# Substitutions in a nanobody designed against a RidA family protein

The target is a RidA family protein from Pseudomonadota, and the sequence used here may be a single domain of it.

Target sequence: MATITRLRKSRRMSQIVRHGSTIHLAGQIADDCSQAIEGQSQEVFGNIDALLAEIGLTKSSIVFAQMWLSDLADFAGMNSAWEAWVDPEDPPGRATCQVGLARAGARIEILITAAAEG

The site is a mostly helical surface running from Glu38 to Glu54 of the target, bordered by loops that carry Arg8, Asp31 and Asp32. The binder is a nanobody (VHH) of 120 residues, numbered sequentially along the chain rather than by an antibody scheme.

Starting design: DVQLVESGGGLVQAGGSLRLSCAASGFTFGTGYAYWGRQAPGKGREWVSGIYGADGTTAYASSVKGRFTISRDNAKNTLYLQMNNLKPEDTALYYCAKIALAGGGVRTYWGQGTQVTVSS

The predicted pose of the binder on its target:
Amino acid sequence: MATITRLRKSRRMSQIVRHGSTIHLAGQIADDCSQAIEGQSQEVFGNIDALLAEIGLTKSSIVFAQMWLSDLADFAGMNSAWEAWVDPEDPPGRATCQVGLARAGARIEILITAAAEG
Amino acid sequence: DVQLVESGGGLVQAGGSLRLSCAASGFTFGTGYAYWGRQAPGKGREWVSGIYGADGTTAYASSVKGRFTISRDNAKNTLYLQMNNLKPEDTALYYCAKIALAGGGVRTYWGQGTQVTVSS
Repeated sequence: MATITRLRKSRRMSQIVRHGSTIHLAGQIADDCSQAIEGQSQEVFGNIDALLAEIGLTKSSIVFAQMWLSDLADFAGMNSAWEAWVDPEDPPGRATCQVGLARAGARIEILITAAAEG
Repeated sequence: DVQLVESGGGLVQAGGSLRLSCAASGFTFGTGYAYWGRQAPGKGREWVSGIYGADGTTAYASSVKGRFTISRDNAKNTLYLQMNNLKPEDTALYYCAKIALAGGGVRTYWGQGTQVTVSS
């Protein structure tokens, strides 16, 4: 059985779950949801960077990103922020769709799967 | 306790330069994402520039790219924003922010801001 390690636990969830070589991050939403899509996206990217760095990984370790937008009108603004942040040599797989998000004012939530080196 | 304090704002003529500083206490900038944002009167918050601590990757909003430079001095535990060729539309309250791991999650810490006013 692959080992399971959980970091940054709260009463409801872990922010980081490692199962074997696979890393699952909890869905990330900006703290300041009053911002426009670019600002919210940059906070979410910063959250992802901080969580990966805790386990010695970078954005280059990301294998898949699920992008959830509250409104597809934000698709172009989200992509602009994404292209400024993503590793151009190692972009992950990605899917984008519109959904209702659980926090008022949230324009984006991102779910990340990453891979650890061995 | 984490604290961020901005300084270096002021009144400057269009075309001029300012260097903003954000001094941190209670943590170091060296490993976390930090950024500058701004808010002009009557407008929403605008992300300006960010820097990733581990590899030093920087990013800029299109409105400031080529004119502003973010940097970090870990010996002084200070984040900087060098602003060149300032325009009246750059007038805003500038604040720094730091994303850090805390307790069971990720938290963003903000400073109070420093006012920049660019006269035409």

At the start, CDR1 lies against target Glu43 and Gly46, while CDR3 follows the helix and reaches target Arg8 and Asp31. The framework also takes part, through binder Arg45, Trp47 and Trp110. All structures and binding changes described here come from a computational model, and none is measured.

## Round 1: Y35F

Consider Y35F, in CDR1: relative to the starting design, predicted affinity is raised. Binder Tyr35 packs against target Glu43 and hydrogen-bonds to it, whereas Phe35 keeps only the packing. Binder Thr108 gives up its hydrogen bonds to target Asp31 and takes over as the partner of Glu43. Binder Trp110 in turn bonds to Asp31 and settles against target Asp32.

The hydroxyl therefore seems dispensable, perhaps because the neighboring polar groups pair up better without it. This variant becomes the current lead.

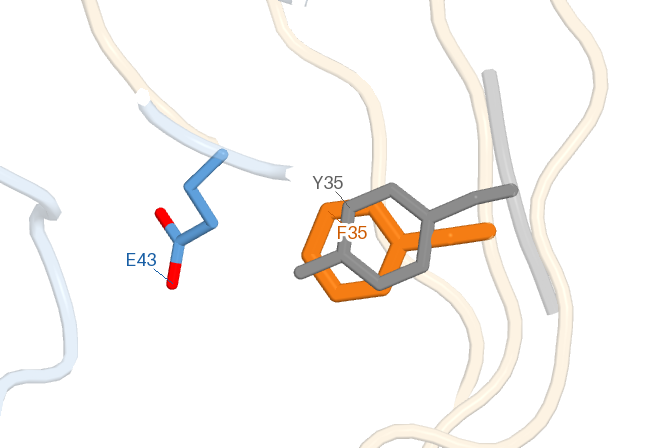
Y35F beside target Glu43, with the old side chain in gray, the new one in orange and the target in blue. In every panel, a dashed line is a polar contact in that particular model; the text counts only contacts that most of the models share.

## Round 2: F29L

F29L makes predicted binding essentially no different. Neither phenylalanine nor leucine at this CDR1 position keeps a lasting contact with the target, so the exchange probably leaves the interface alone. The current lead keeps Phe29.

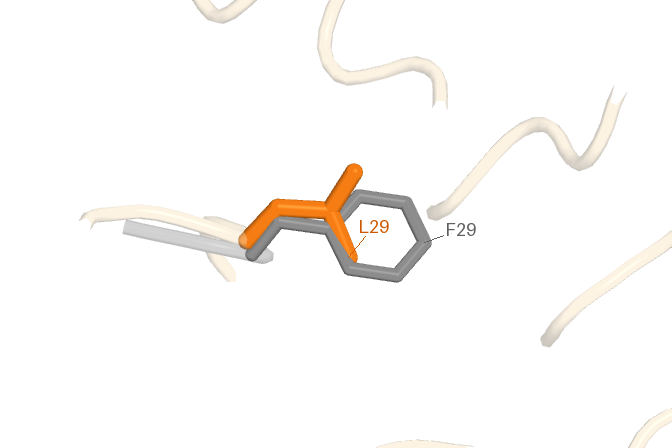
F29L, with no target residue near enough to be drawn.

## Round 3: F35D/Y52R/T108L

Predicted binding after F35D/Y52R/T108L deteriorates sharply. In the current lead, binder Phe35 rests on target Glu43, and Tyr52 of CDR2 bonds to target Gln42 and touches Trp85. Thr108 of CDR3 lies against target Asp31 and bonds to Glu43.

The variant cannot be placed reliably on the target, so its contacts are unknown. Aspartate would bring a negative charge near Glu43, and a leucine side chain cannot replace the threonine's hydrogen bond, but no single substitution can be blamed. All three are dropped.

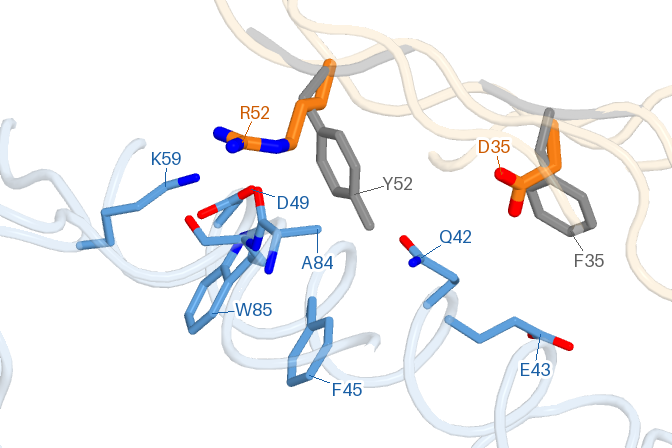
Y52R and F35D laid onto the earlier design's pose, near target Gln42, Glu43, Phe45, Asp49 and Trp85.

## Round 4: G104A

Modeling suggests that, upon G104A, the binder gains affinity for the target. Gly104 in CDR3 only grazes target Arg8, Lys9 and Gln15, while alanine sits against target Ser10. Elsewhere, binder Tyr33 gains a hydrogen bond to target Gln42, and binder Thr108 regains its backbone bond to Asp31 and packs against Glu43. Binder Trp110 loses its bond to Asp31 and a contact with Glu43.

The added methyl group may help by supplying a contact, by restricting a flexible loop, or both. G104A is carried forward.

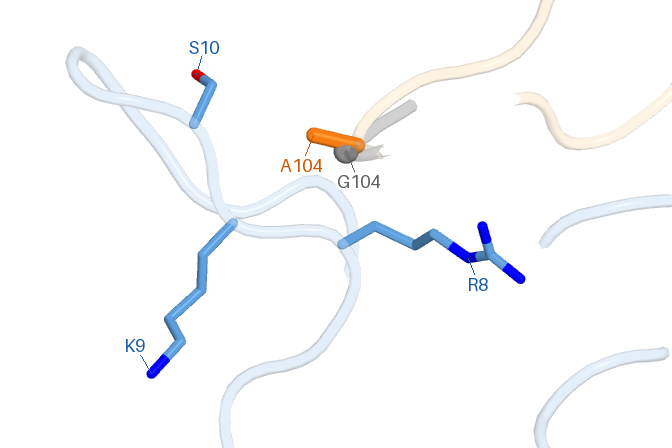
G104A beside target Arg8, Lys9 and Ser10.

## Round 5: Y52F/G53V/I99V

Consider Y52F/G53V/I99V: relative to the current lead, computed affinity is raised. In CDR2, Phe52 gives up the tyrosine's hydrogen bond to target Gln42, stays on Trp85 and adds contacts with target Phe45 and Asp49. Binder Asp55 also forms a salt bridge with target Lys59. Binder position 53 has no stable contact before or after. In CDR3, the shorter Val99 keeps target Gly46 and Asn47 but no longer reaches Glu43.

A nonpolar ring plausibly suits the target's aromatic Phe45 and Trp85, although this round alone cannot divide the credit. All three substitutions join the current lead.

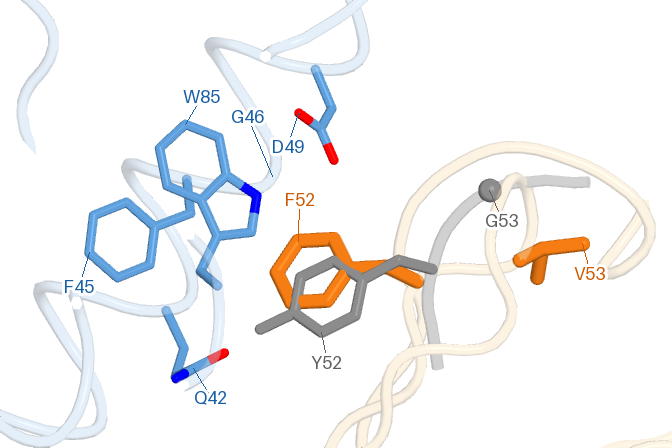
Y52F and G53V with target Gln42, Phe45, Gly46, Asp49 and Trp85.

## Round 6: D55W/L101W/A102E

D55W/L101W/A102E makes predicted binding much weaker. Trp55 in CDR2 bonds to target Asp49 and lies against Thr58 and Lys59, but the salt bridge is gone. In CDR3, Leu101 touches target Arg8, Ala50, Leu51 and Glu54. Trp101 keeps Arg8 and Leu51 but trades the others for Gln15, Gln28 and Asn47. Binder residue 102 only brushes Arg8 in either form.

Binder Val99 also slides from target Gly46 and Asn47 to Glu43, and binder Val106 loses Leu51. This suggests that added bulk shifts CDR3 along the helix, though the individual effects are unresolved. None of the three is kept.

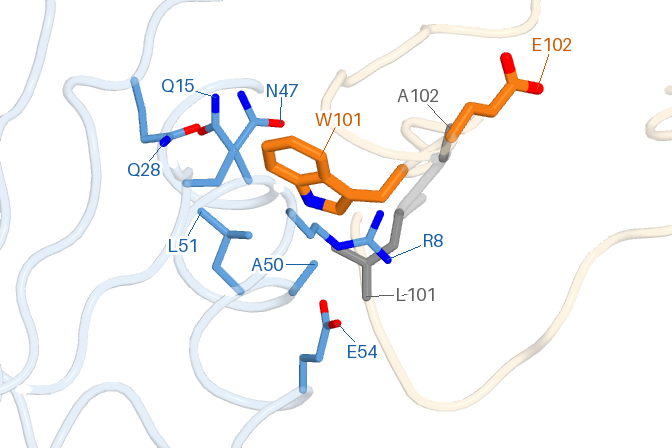
L101W and A102E with target Arg8, Gln15, Gln28, Asn47, Ala50, Leu51 and Glu54.

## Round 7: F52Y

Modeled binding after F52Y deteriorates. The restored hydroxyl lets binder residue 52 bond to both the backbone and the side chain of target Gln42. The ring stays on target Phe45 and Trp85 but leaves Asp49, and binder Tyr33 loses its own bond to Gln42.

This reversal isolates one substitution from round 5 and shows that phenylalanine is favored here. The new hydrogen bonds may not repay the cost of burying a hydroxyl and disturbing Tyr33. Phe52 stays.

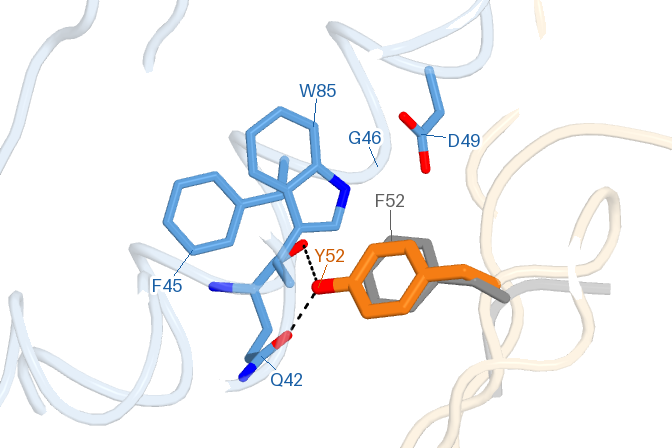
F52Y with target Gln42, Phe45, Gly46, Asp49 and Trp85.

## Round 8: A104S

Modeling suggests that, upon A104S, the binder retains its affinity. Serine rests against target Ser10 just as alanine does, and its hydroxyl adds no hydrogen bond to the target. Either small side chain seems to serve at this CDR3 position, and the current lead keeps Ala104.

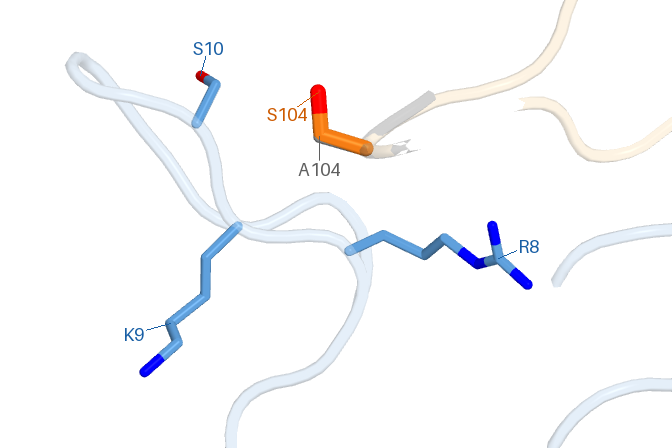
A104S beside target Arg8, Lys9 and Ser10.

## Round 9: L101E

Consider L101E: relative to the current lead, predicted affinity is greatly lowered. The new CDR3 glutamate forms a salt bridge with target Arg8, but it also sits close to the negative charge of target Glu54. The leucine's contacts with target Ala50 and Leu51 disappear.

Repulsion and lost hydrophobic packing probably outweigh the new ion pair, a reminder that a charge has to suit all of its neighbors. Leu101 stays.

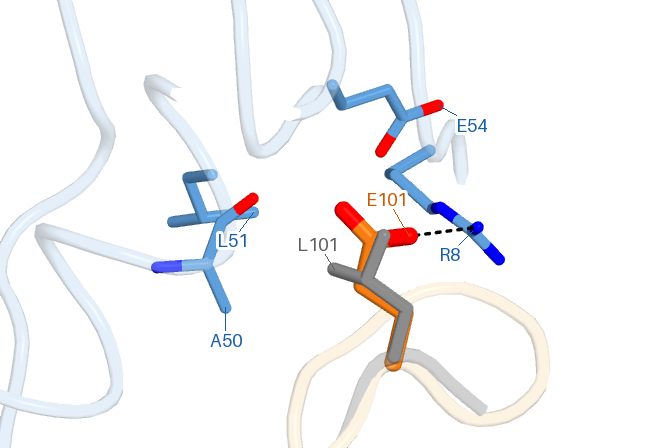
L101E among target Arg8, Ala50, Leu51 and Glu54.

## Round 10: F52Y/A54V/A100V

F52Y/A54V/A100V makes computed binding much weaker. Binder Tyr52 again bonds to target Gln42 and leaves Asp49, while binder Tyr33 loses its bond to Gln42. Val54 in CDR2 makes only a glancing new contact with target Thr58, and CDR3 position 100 has no stable contact as either residue.

The drop is larger than with F52Y alone in the same lead, so one or both valines may add a cost that the contacts do not explain. The current lead is unchanged.

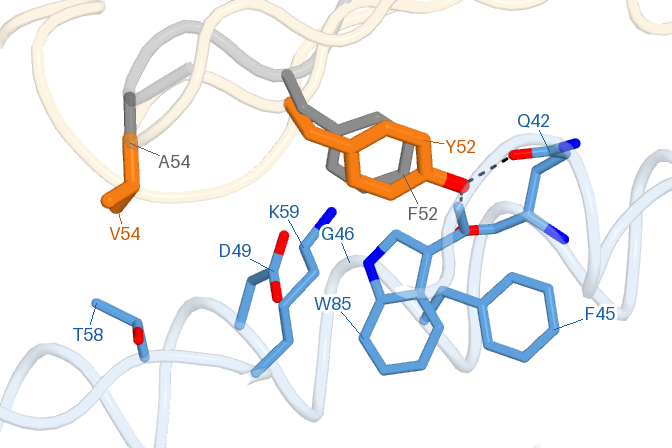
F52Y and A54V near target Gln42, Phe45, Asp49, Thr58, Lys59 and Trp85.

## Round 11: Y33T/V99L/R107E

Predicted binding after Y33T/V99L/R107E deteriorates severely. In CDR1, Thr33 still touches target Gly46 but lacks the tyrosine's packing and hydrogen bond with Gln42. In CDR3, Leu99 meets the same target residues as valine, while Glu107 loses the salt bridge that arginine makes with target Asp31. Binder Thr108 also loses its backbone bond to Asp31, and binder Phe52 picks up Gly46.

Removing the ring at Gln42 and reversing a charge near Asp31 are both plausible causes, but they are not separated here. All three substitutions are discarded.

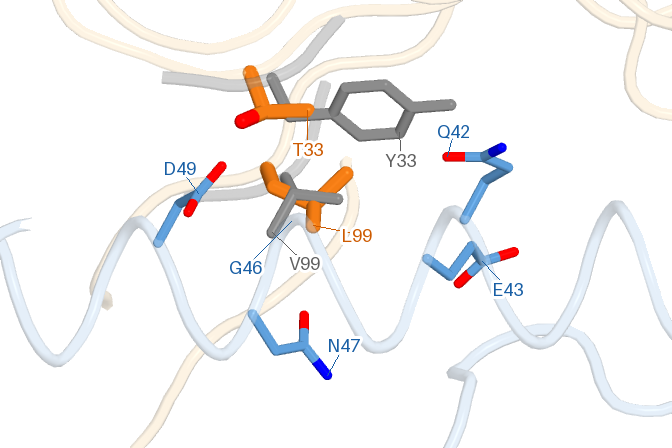
V99L and Y33T with target Gln42, Glu43, Gly46, Asn47 and Asp49.

## Round 12: A104E

Modeling suggests that, upon A104E, the binder keeps about the same affinity. Glutamate holds the contact with target Ser10 and extends to Lys9, without forming a salt bridge. Since alanine, serine and glutamate fare alike, what matters at binder position 104 may simply be having a side chain. Ala104 remains.

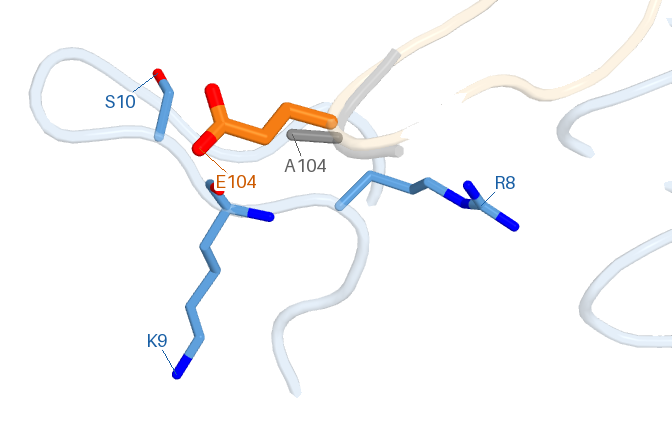
A104E beside target Arg8, Lys9 and Ser10.

## Round 13: Y33D

Consider Y33D: relative to the current lead, modeled affinity is lowered. Binder Asp33 stays against target Gly46, but it loses Gln42 and brings its negative charge up to target Asp49. Other contacts also lapse: binder Phe52 with target Phe45, binder Val99 with target Asn47, and binder Trp110 with target Asp32.

Tyrosine likely suits this spot because its flat, uncharged ring can cover the helix at a glycine without repelling the nearby acid. Tyr33 is retained.

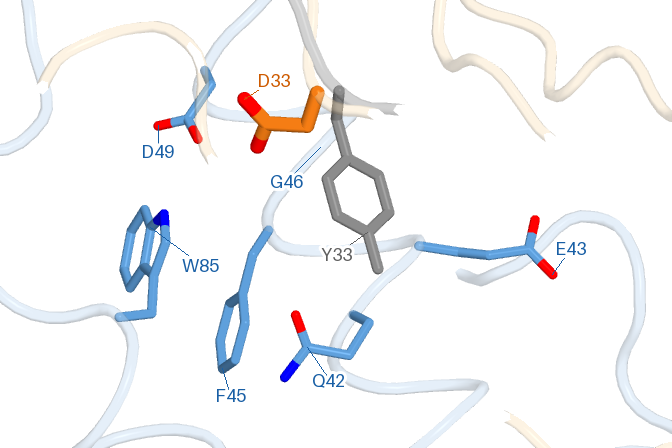
Y33D with target Gln42, Glu43, Phe45, Gly46, Asp49 and Trp85.

## Round 14: A102D

A102D makes predicted binding no different to speak of. Both alanine and aspartate at this CDR3 position only skim target Arg8. No salt bridge forms, so the opposite charge appears too loosely placed to help. The current lead keeps Ala102.

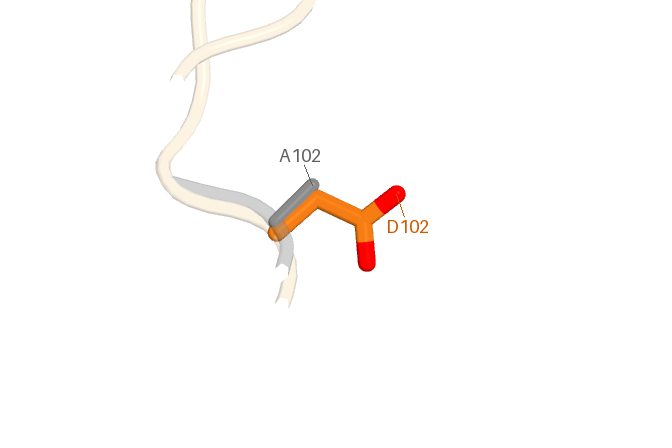
A102D, with no target residue close enough to be shown.

## Round 15: A34S

Predicted binding after A34S improves. This CDR1 residue has no lasting target contact as alanine or serine, so the contacts do not explain the gain. It lies between binder Tyr33 and Phe35 and might influence how they are held, but that is conjecture. A34S joins the current lead.

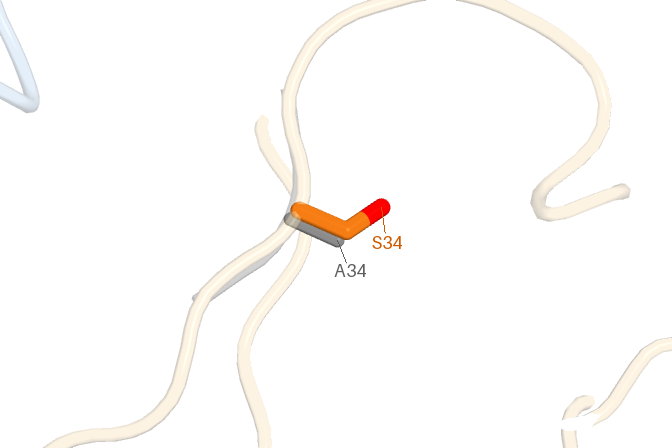
A34S, with no target residue near enough to be drawn.

## Round 16: F52Y

Modeling suggests that, upon F52Y in the lead that now carries Ser34, the binder loses a great deal of affinity. Binder Tyr52 once more bonds to the backbone and side chain of target Gln42, and binder Tyr33 loses its bond there. This time the ring keeps target Phe45, Asp49 and Trp85, so leaving Asp49 cannot be the general explanation.

The lost Tyr33 bond accompanies every F52Y variant, which suggests competition for Gln42. Both tyrosines do bond to Gln42 after round 4, however, so any competition would depend on the surrounding residues. Phe52 stays.

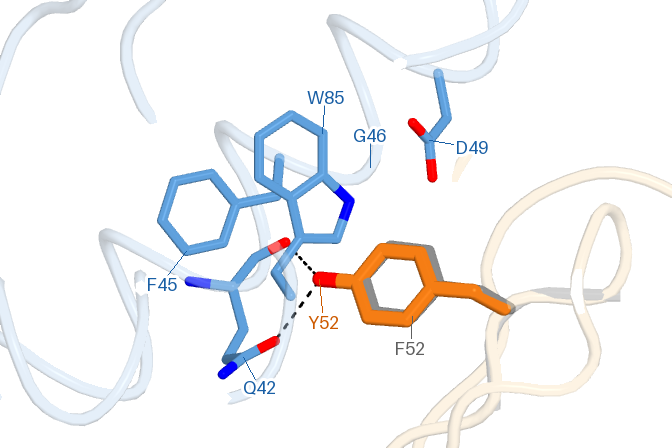
F52Y with target Gln42, Phe45, Gly46, Asp49 and Trp85.

## The final design

The best design overall is the lead from round 15, which carries A34S/Y35F/Y52F/G53V/I99V/G104A. Its predicted binding is far better than that of the starting design, and its interface is modeled with confidence.

Final design: DVQLVESGGGLVQAGGSLRLSCAASGFTFGTGYSFWGRQAPGKGREWVSGIFVADGTTAYASSVKGRFTISRDNAKNTLYLQMNNLKPEDTALYYCAKVALAGAGVRTYWGQGTQVTVSS

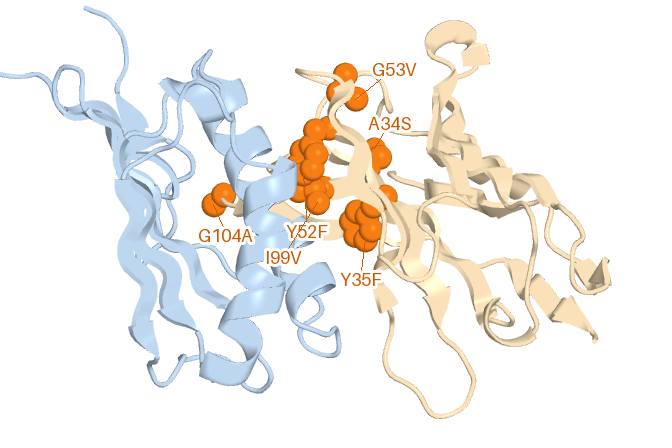
The final complex, with the target in pale blue, the binder in pale orange and the side chains that differ from the start as orange spheres.

## What this target wants from a binder

The predictions favor uncharged, largely hydrophobic side chains over the target helix. Binder position 33 prefers tyrosine against target Gln42 and Gly46. Phenylalanine is preferred to tyrosine both at binder position 35, on target Glu43, and at position 52, on target Phe45, Asp49 and Trp85. Framework Trp47 covers target Gly39 and Gln42, while the aliphatic Val99, Leu101 and Val106 of CDR3 cover the helix from Gly46 to Glu54.

Polar contacts surround this core. Binder Arg45 and Asp55 pair with target Asp32 and Lys59, binder Thr108 links target Asp31 and Glu43, and the backbone of binder Gly103 bonds to target Arg8. At binder position 104, alanine is favored over glycine, with serine and glutamate doing about as well. Serine is favored at binder position 34 for no evident reason, and positions 29 and 102 tolerate the substitutions tried.

The predictions argue against acidic residues at binder positions 33 and 101, where they face target Asp49 and Glu54, and against a hydroxyl on the ring at position 52. On weaker evidence from combined substitutions, they also discourage acids at binder positions 35 and 107 and tryptophans at 55 and 101. They do not favor gaining a hydrogen bond or salt bridge at any price: the packing and pairing it displaces can matter more.